A nanobody against an MmcQ-like protein from Actinomycetota

The surface that this nanobody covers on the MmcQ-like protein from Actinomycetota is built mainly from two loops. One presents a phenylalanine among prolines, an arginine and a histidine. The other sets a leucine among polar and basic side chains, and neighbouring strands complete the patch.

Target sequence: MIDANALRAVCLDFPGATEEFPFPRHPDVSTFKVGGKIFALTTLTDTPLTVSLKCEPELAERLRAAHPEVVPGYHLNKRHWNTVSLDGDLPDRLVLDMIEDSYDLVVASLPKAQRLLLDWPGEGRA

Starting nanobody (VHH) sequence: EVQLVESGGGVVQPGRSLRLSCAASGFTISDYTMHWVRQAPGKGLEWIGNIFGDGDEDYNPSLKSLVTISRDDSTNTLYLQMNSLRAEDTAIYYCARGELPDVDYMDPAYWGKGTLVTVSS

The predicted pose of the binder on its target:
Amino acid sequence: MIDANALRAVCLDFPGATEEFPFPRHPDVSTFKVGGKIFALTTLTDTPLTVSLKCEPELAERLRAAHPEVVPGYHLNKRHWNTVSLDGDLPDRLVLDMIEDSYDLVVASLPKAQRLLLDWPGEGRA
Amino acid sequence: EVQLVESGGGVVQPGRSLRLSCAASGFTISDYTMHWVRQAPGKGLEWIGNIFGDGDEDYNPSLKSLVTISRDDSTNTLYLQMNSLRAEDTAIYYCARGELPDVDYMDPAYWGKGTLVTVSS
């Protein structure tokens, strides 16, 4: 099970990732950004812990159908975002894969100059 | 400096259509969720809808069939198309900027000054 400290650490370990709290009326809501765009949103103090992640629309619908822990993004564009509960039976590796996929989708949407400044996935590192 | 300037309001007959504009400056409109909100005389604020950074739209269910939000990124301008106007649509109409392009919270950081629409026979 991924706890709040682990979730925060995983999100911040991605190249160029920053944490911001952009909602004055919701000061506990963390957003994790790359290139000025969010790839993860969570309230680290909530119980149960959830994380909202960007996802390709067709895959997002399939994940929701397959997993009760995966629901349409709360206060997010529901075509592109899921909210994932971390207190259920999802394997940790599936959650980590969903976080990485969200990051990769956002990076792919950035202007080329911004992508070149990041430590790009697929550089063949071991 | 962030600025939002609404225009296109005025007196219009019932049953007519009207398009409002919101010219944005100081930021790129597609980097944020943009909202339309209205306030009828003596009433509270009523959310009309939003357009997310990617162009997807969401609407107040009670108004969904009567309004369309659109955006022109080349002119940095937000639009509200209103159809079949009635007296109860008389209000000051505001555009507002949210904090993020994918989030629809109803507490946007920046507001325009508003444009008055009066529907009168």

Residues are numbered sequentially along each chain, without an antibody numbering scheme. All structures and binding outcomes here are computed predictions, and none is measured in an experiment.

In the starting design, the binder's CDR2 loop places F52, D54 and D56 along the target stretch from L76 to H80. From CDR3, binder residues E99, L100, V103 and Y105 gather around target F23, while D102, D104 and D107 make polar contacts with target N77, H75 and R25, respectively. Each step mutates the running best, initially this design, and is compared with it.

1. The predicted binding verdict on D102P in the binder: greatly worsened. Binder D102 rests against target W81 and forms a main-chain hydrogen bond with target N77, whereas the variant cannot be placed reliably on the target. Proline lacks an amide hydrogen and restricts the backbone, so it may disturb that pairing, although losing the aspartate side chain could be enough in itself. The mutation is dropped.

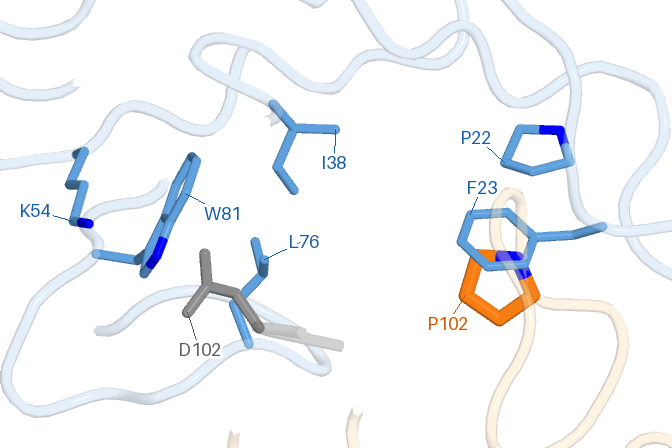
D102P laid onto the earlier design's pose, with the old side chain in gray, the new one in orange, and target residues including K54, L76 and W81 in blue. Each close-up shows one of several predicted models, with close polar atoms joined by dashes; the text follows the consensus of the predictions, so the two can differ.

2. When D102M is introduced, the complex is predicted to be far weaker. Methionine could still offer its backbone to target N77, and it might seem a good partner for target W81, yet no dependable binding geometry emerges. This suggests that the small size or negative charge of aspartate matters beyond its main-chain bond. The binder keeps D102.

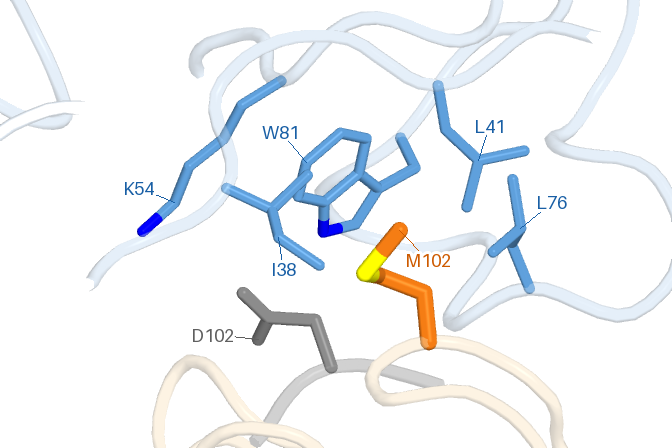
D102M beside target I38, L41, K54, L76 and W81.

3. Summed up briefly, F52Q with L100V is predicted to be much worse. Binder F52 lies against target L76 and N77, and binder L100 against target P22, F23 and I38. The double mutant has no trustworthy placement. Both mutations remove nonpolar surface, a plausible cause, but their shares of the loss cannot be separated. Neither is kept.

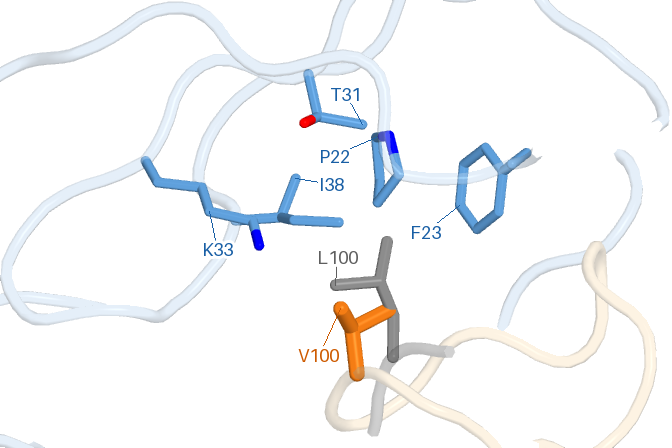
L100V with target P22, F23, T31, K33 and I38.

4. For D54E with D104I, the verdict on computed binding is that it worsens. Binder D54 hydrogen-bonds to target N77 and H80, while binder D104 holds target H75 through packing and hydrogen bonds, including a link between the backbones. The variant's position is too uncertain to show what replaces these contacts, and this step alone cannot assign the loss to either mutation. The starting design remains the running best.

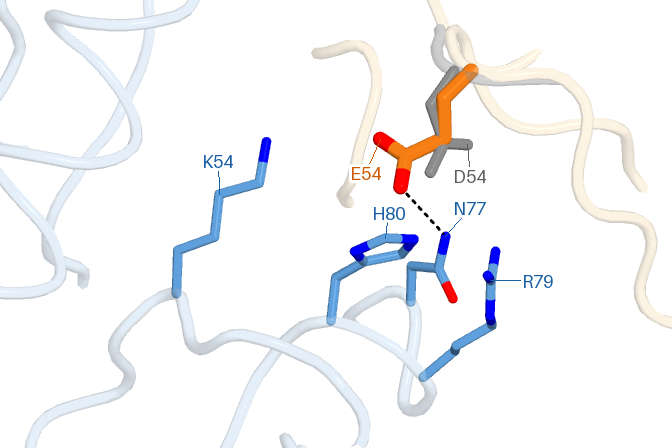
D54E near target K54, N77, R79 and H80.

5. With D107G in place, the modelled complex is much weaker. Binder D107 forms a salt bridge with target R25, and the glycine variant finds no convincing fit. Glycine removes the charge and also frees the backbone, so the cost may come from lost attraction, a looser CDR3, or both. D107 stays.

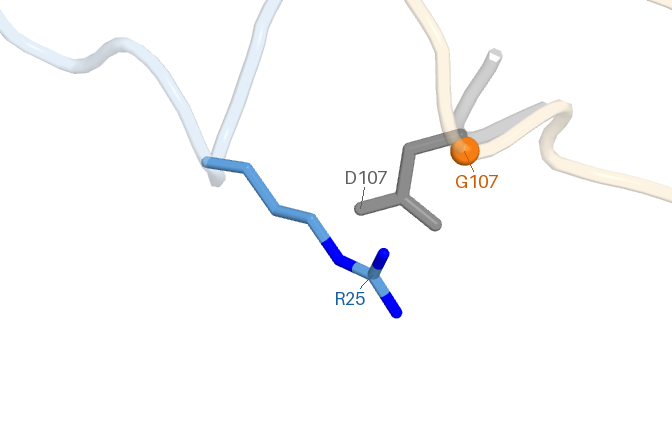
D107G and target R25.

6. In short, D104I alone is predicted to be far worse. The variant cannot be positioned with confidence, so the fate of the contacts with target H75 is unknown. Isoleucine has no side-chain group for hydrogen bonding, and its branched shape may hinder the close approach of the backbones. The loss exceeds that of step 4, suggesting that D54E softens it there. The mutation is set aside.

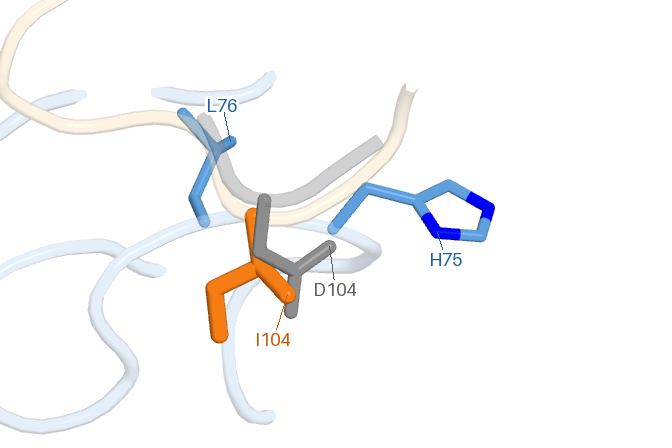
D104I next to target H75 and L76.

7. The verdict on D102K: predicted binding is sharply reduced. Lysine reverses the charge and lengthens the side chain where aspartate meets target N77 and W81, and no reliable complex results. With proline, methionine and lysine all faring badly, the simplest inference is that this site, close to target K54, prefers a short acidic residue. The running best is unchanged.

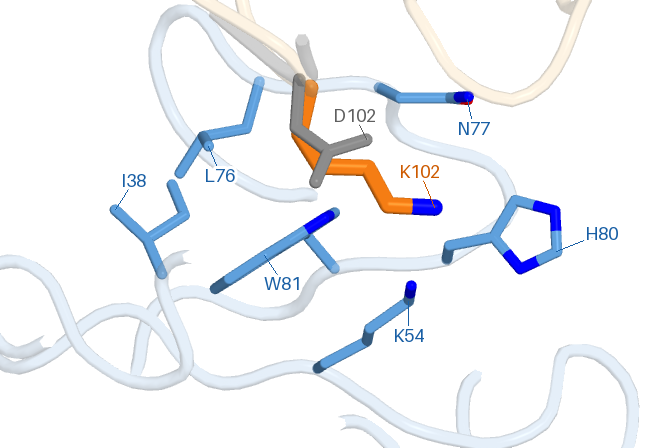
D102K laid onto the earlier design's pose, with target I38, K54, N77, H80 and W81.

8. When D54E is introduced alone, the complex is predicted to be tighter. Binder E54 keeps the hydrogen bond to target H80 but gives up the one to N77, and nearby binder D56 now leans on target R79. The extra methylene may let the carboxylate reach H80 while CDR2 settles more comfortably against this basic stretch. The variant becomes the running best, carrying E54 forward.

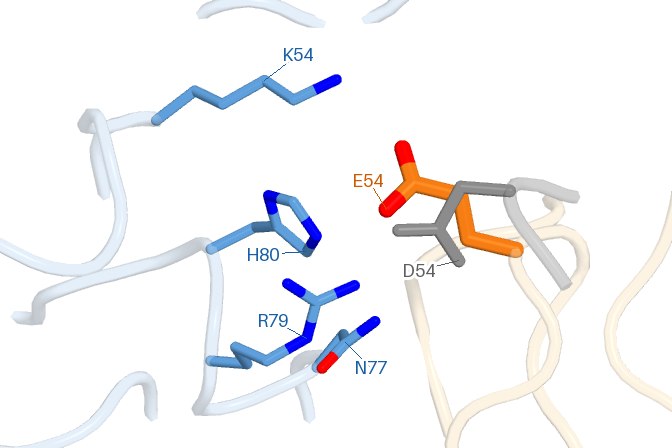
D54E with target K54, N77, R79 and H80.

9. In a word, the prediction for E99D is worse. Glutamate and aspartate both sit against target F23, so the contacts do not explain the difference. Possibly the shorter chain offers less nonpolar surface to the ring and holds its charge less favorably. The mutation is not retained.

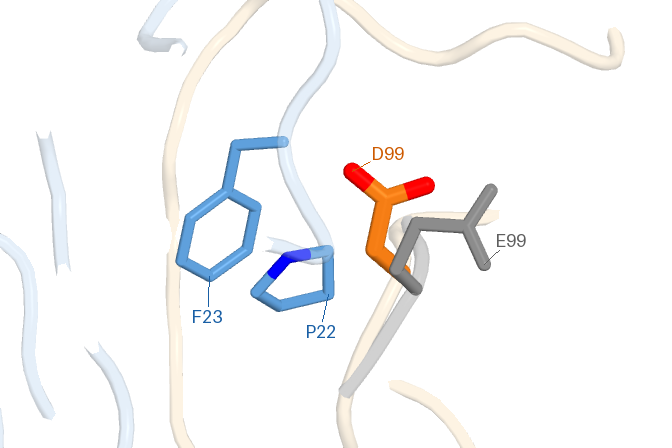
E99D beside target P22 and F23.

10. The computed verdict on F52N with D107Y: binding is greatly worsened. In the running best, binder F52 covers target L76 and N77, while binder D107 now only grazes target P24. The variant has no credible bound arrangement. Removing a ring from CDR2 and adding a bulky one to CDR3 could each do harm, and the pair cannot distinguish them. Both are discarded.

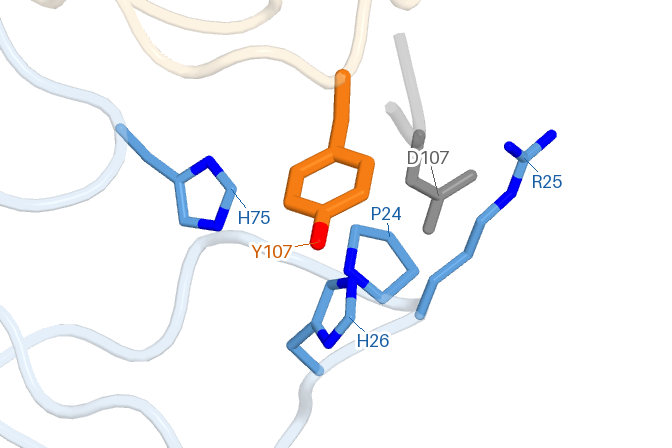
D107Y with target P24, R25, H26 and H75.

11. Once F52L is introduced, the complex is expected to be far weaker. Leucine remains hydrophobic, yet the variant yields no dependable placement against target L76 and N77. Hydrophobicity alone therefore seems insufficient, and the broad, flat face of the ring is probably what suits this part of the loop. F52 stays.

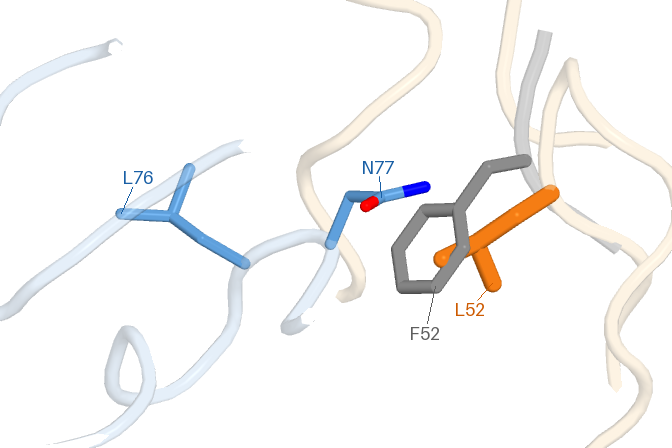
F52L beside target L76 and N77.

12. Put in one word, the predicted result of E99R is better. Binder R99 retains the contact with target F23 and extends to P24, and binder D107 also comes to rest against F23. Arginine's long chain and flat guanidinium group can lie along aromatic and proline rings. The order of aspartate, glutamate and arginine fits a benefit from reach, though charge may contribute. R99 joins E54 in the running best.

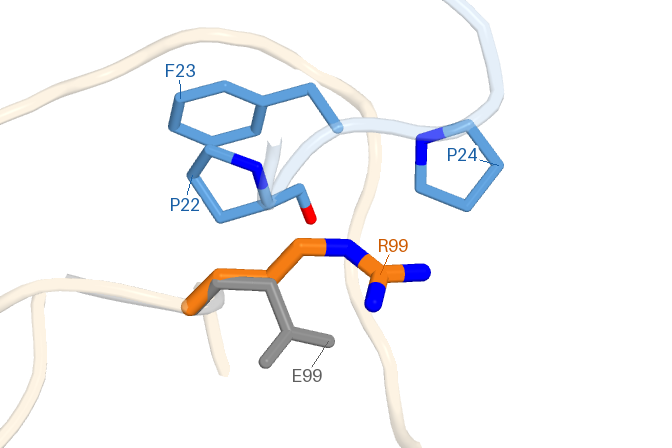
E99R with target P22, F23 and P24.

13. For F52H, the verdict is that modelled binding falls steeply. Histidine still touches target N77 but loses phenylalanine's contact with L76. Binder D102 gains hydrogen bonding and packing with N77, without making up the difference. A smaller, more polar ring appears to be a poor cover for the target's leucine, and the mutation is dropped.

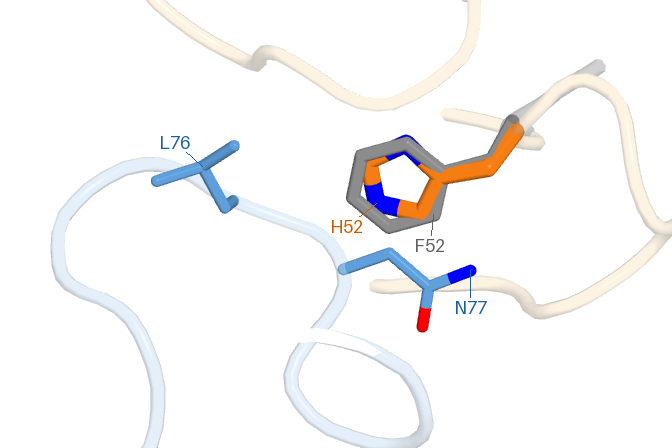
F52H next to target L76 and N77.

14. When R99E and Y105L are introduced together, the predicted complex is weaker. Binder E99 only brushes target P22 and F23, where arginine lies against F23 and P24. Binder L105 keeps the tyrosine's contacts with target F23, H26 and H75 but no longer reaches V29. Elsewhere, binder D104 loses a hydrogen bond to H75, and binder D107 leaves F23. Undoing step 12 probably contributes, so the effect of Y105L itself remains uncertain. Neither mutation is kept.

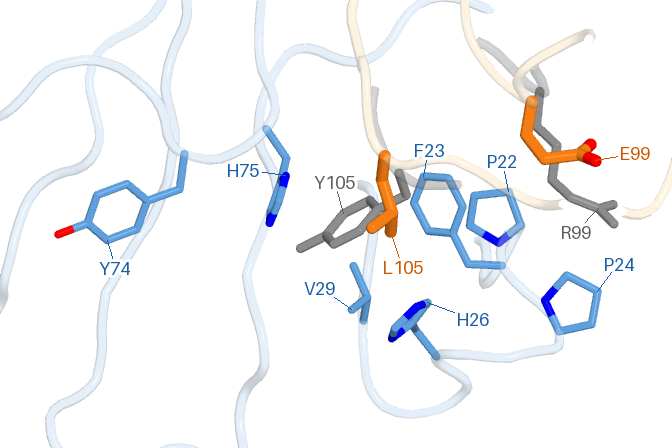
R99E and Y105L with target F23, P24, H26, V29 and H75.

15. Taken together, F52Y and L100H are predicted to be, in a word, better. Binder Y52 preserves the packing against target L76 and N77 and adds a hydrogen bond to the L76 backbone. Binder H100 keeps leucine's contact with target I38 but not with F23. New salt bridges join binder E54 to target R79 and binder D102 to target K54. Tyrosine's hydroxyl is an attractive explanation, but neither mutation is tested alone, so the gain belongs to the pair. Both are carried forward.

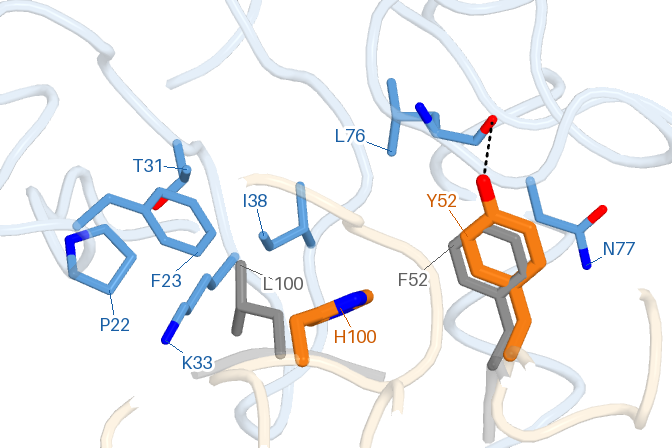
F52Y and L100H with target F23, I38, L76 and N77.

The best design of the series carries F52Y, D54E, E99R and L100H. It is predicted to bind far better than the start, and its interface is modelled with confidence.

Final sequence: EVQLVESGGGVVQPGRSLRLSCAASGFTISDYTMHWVRQAPGKGLEWIGNIYGEGDEDYNPSLKSLVTISRDDSTNTLYLQMNSLRAEDTAIYYCARGRHPDVDYMDPAYWGKGTLVTVSS

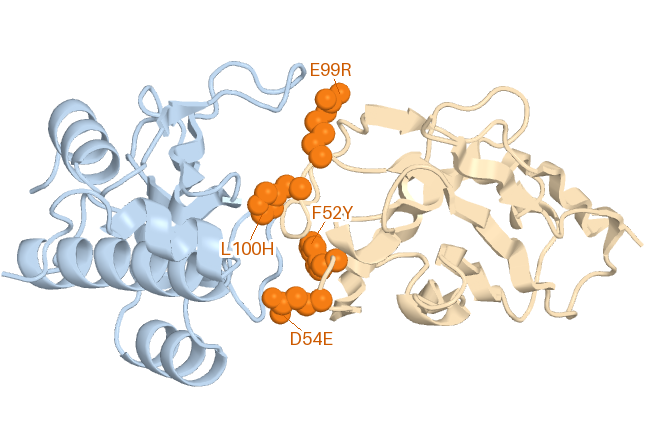
The whole final complex, with the target in pale blue, the binder in pale orange and the side chains that differ from the start as orange spheres.

Along the target loop from H75 to H80, the predictions favor an aromatic ring supported by acidic side chains. Binder position 52 does best with phenylalanine or tyrosine over target L76 and N77. Glutamate at 54 and aspartate at 56 complement target N77, R79 and H80. Aspartates at binder positions 102 and 104 pair their backbones with the same loop, and D102 also engages target K54 and W81.

Around target F23, the predictions favor side chains with reach and packing surface: arginine at binder position 99, alongside the retained V103 and Y105. Histidine at 100 is accommodated against target I38, at least in company with Y52, and aspartate at 107 sits against target F23, R25 and H26. The predictions argue against leucine or histidine at 52, an acidic residue at 99, proline, methionine or lysine at 102, isoleucine at 104, and glycine at 107.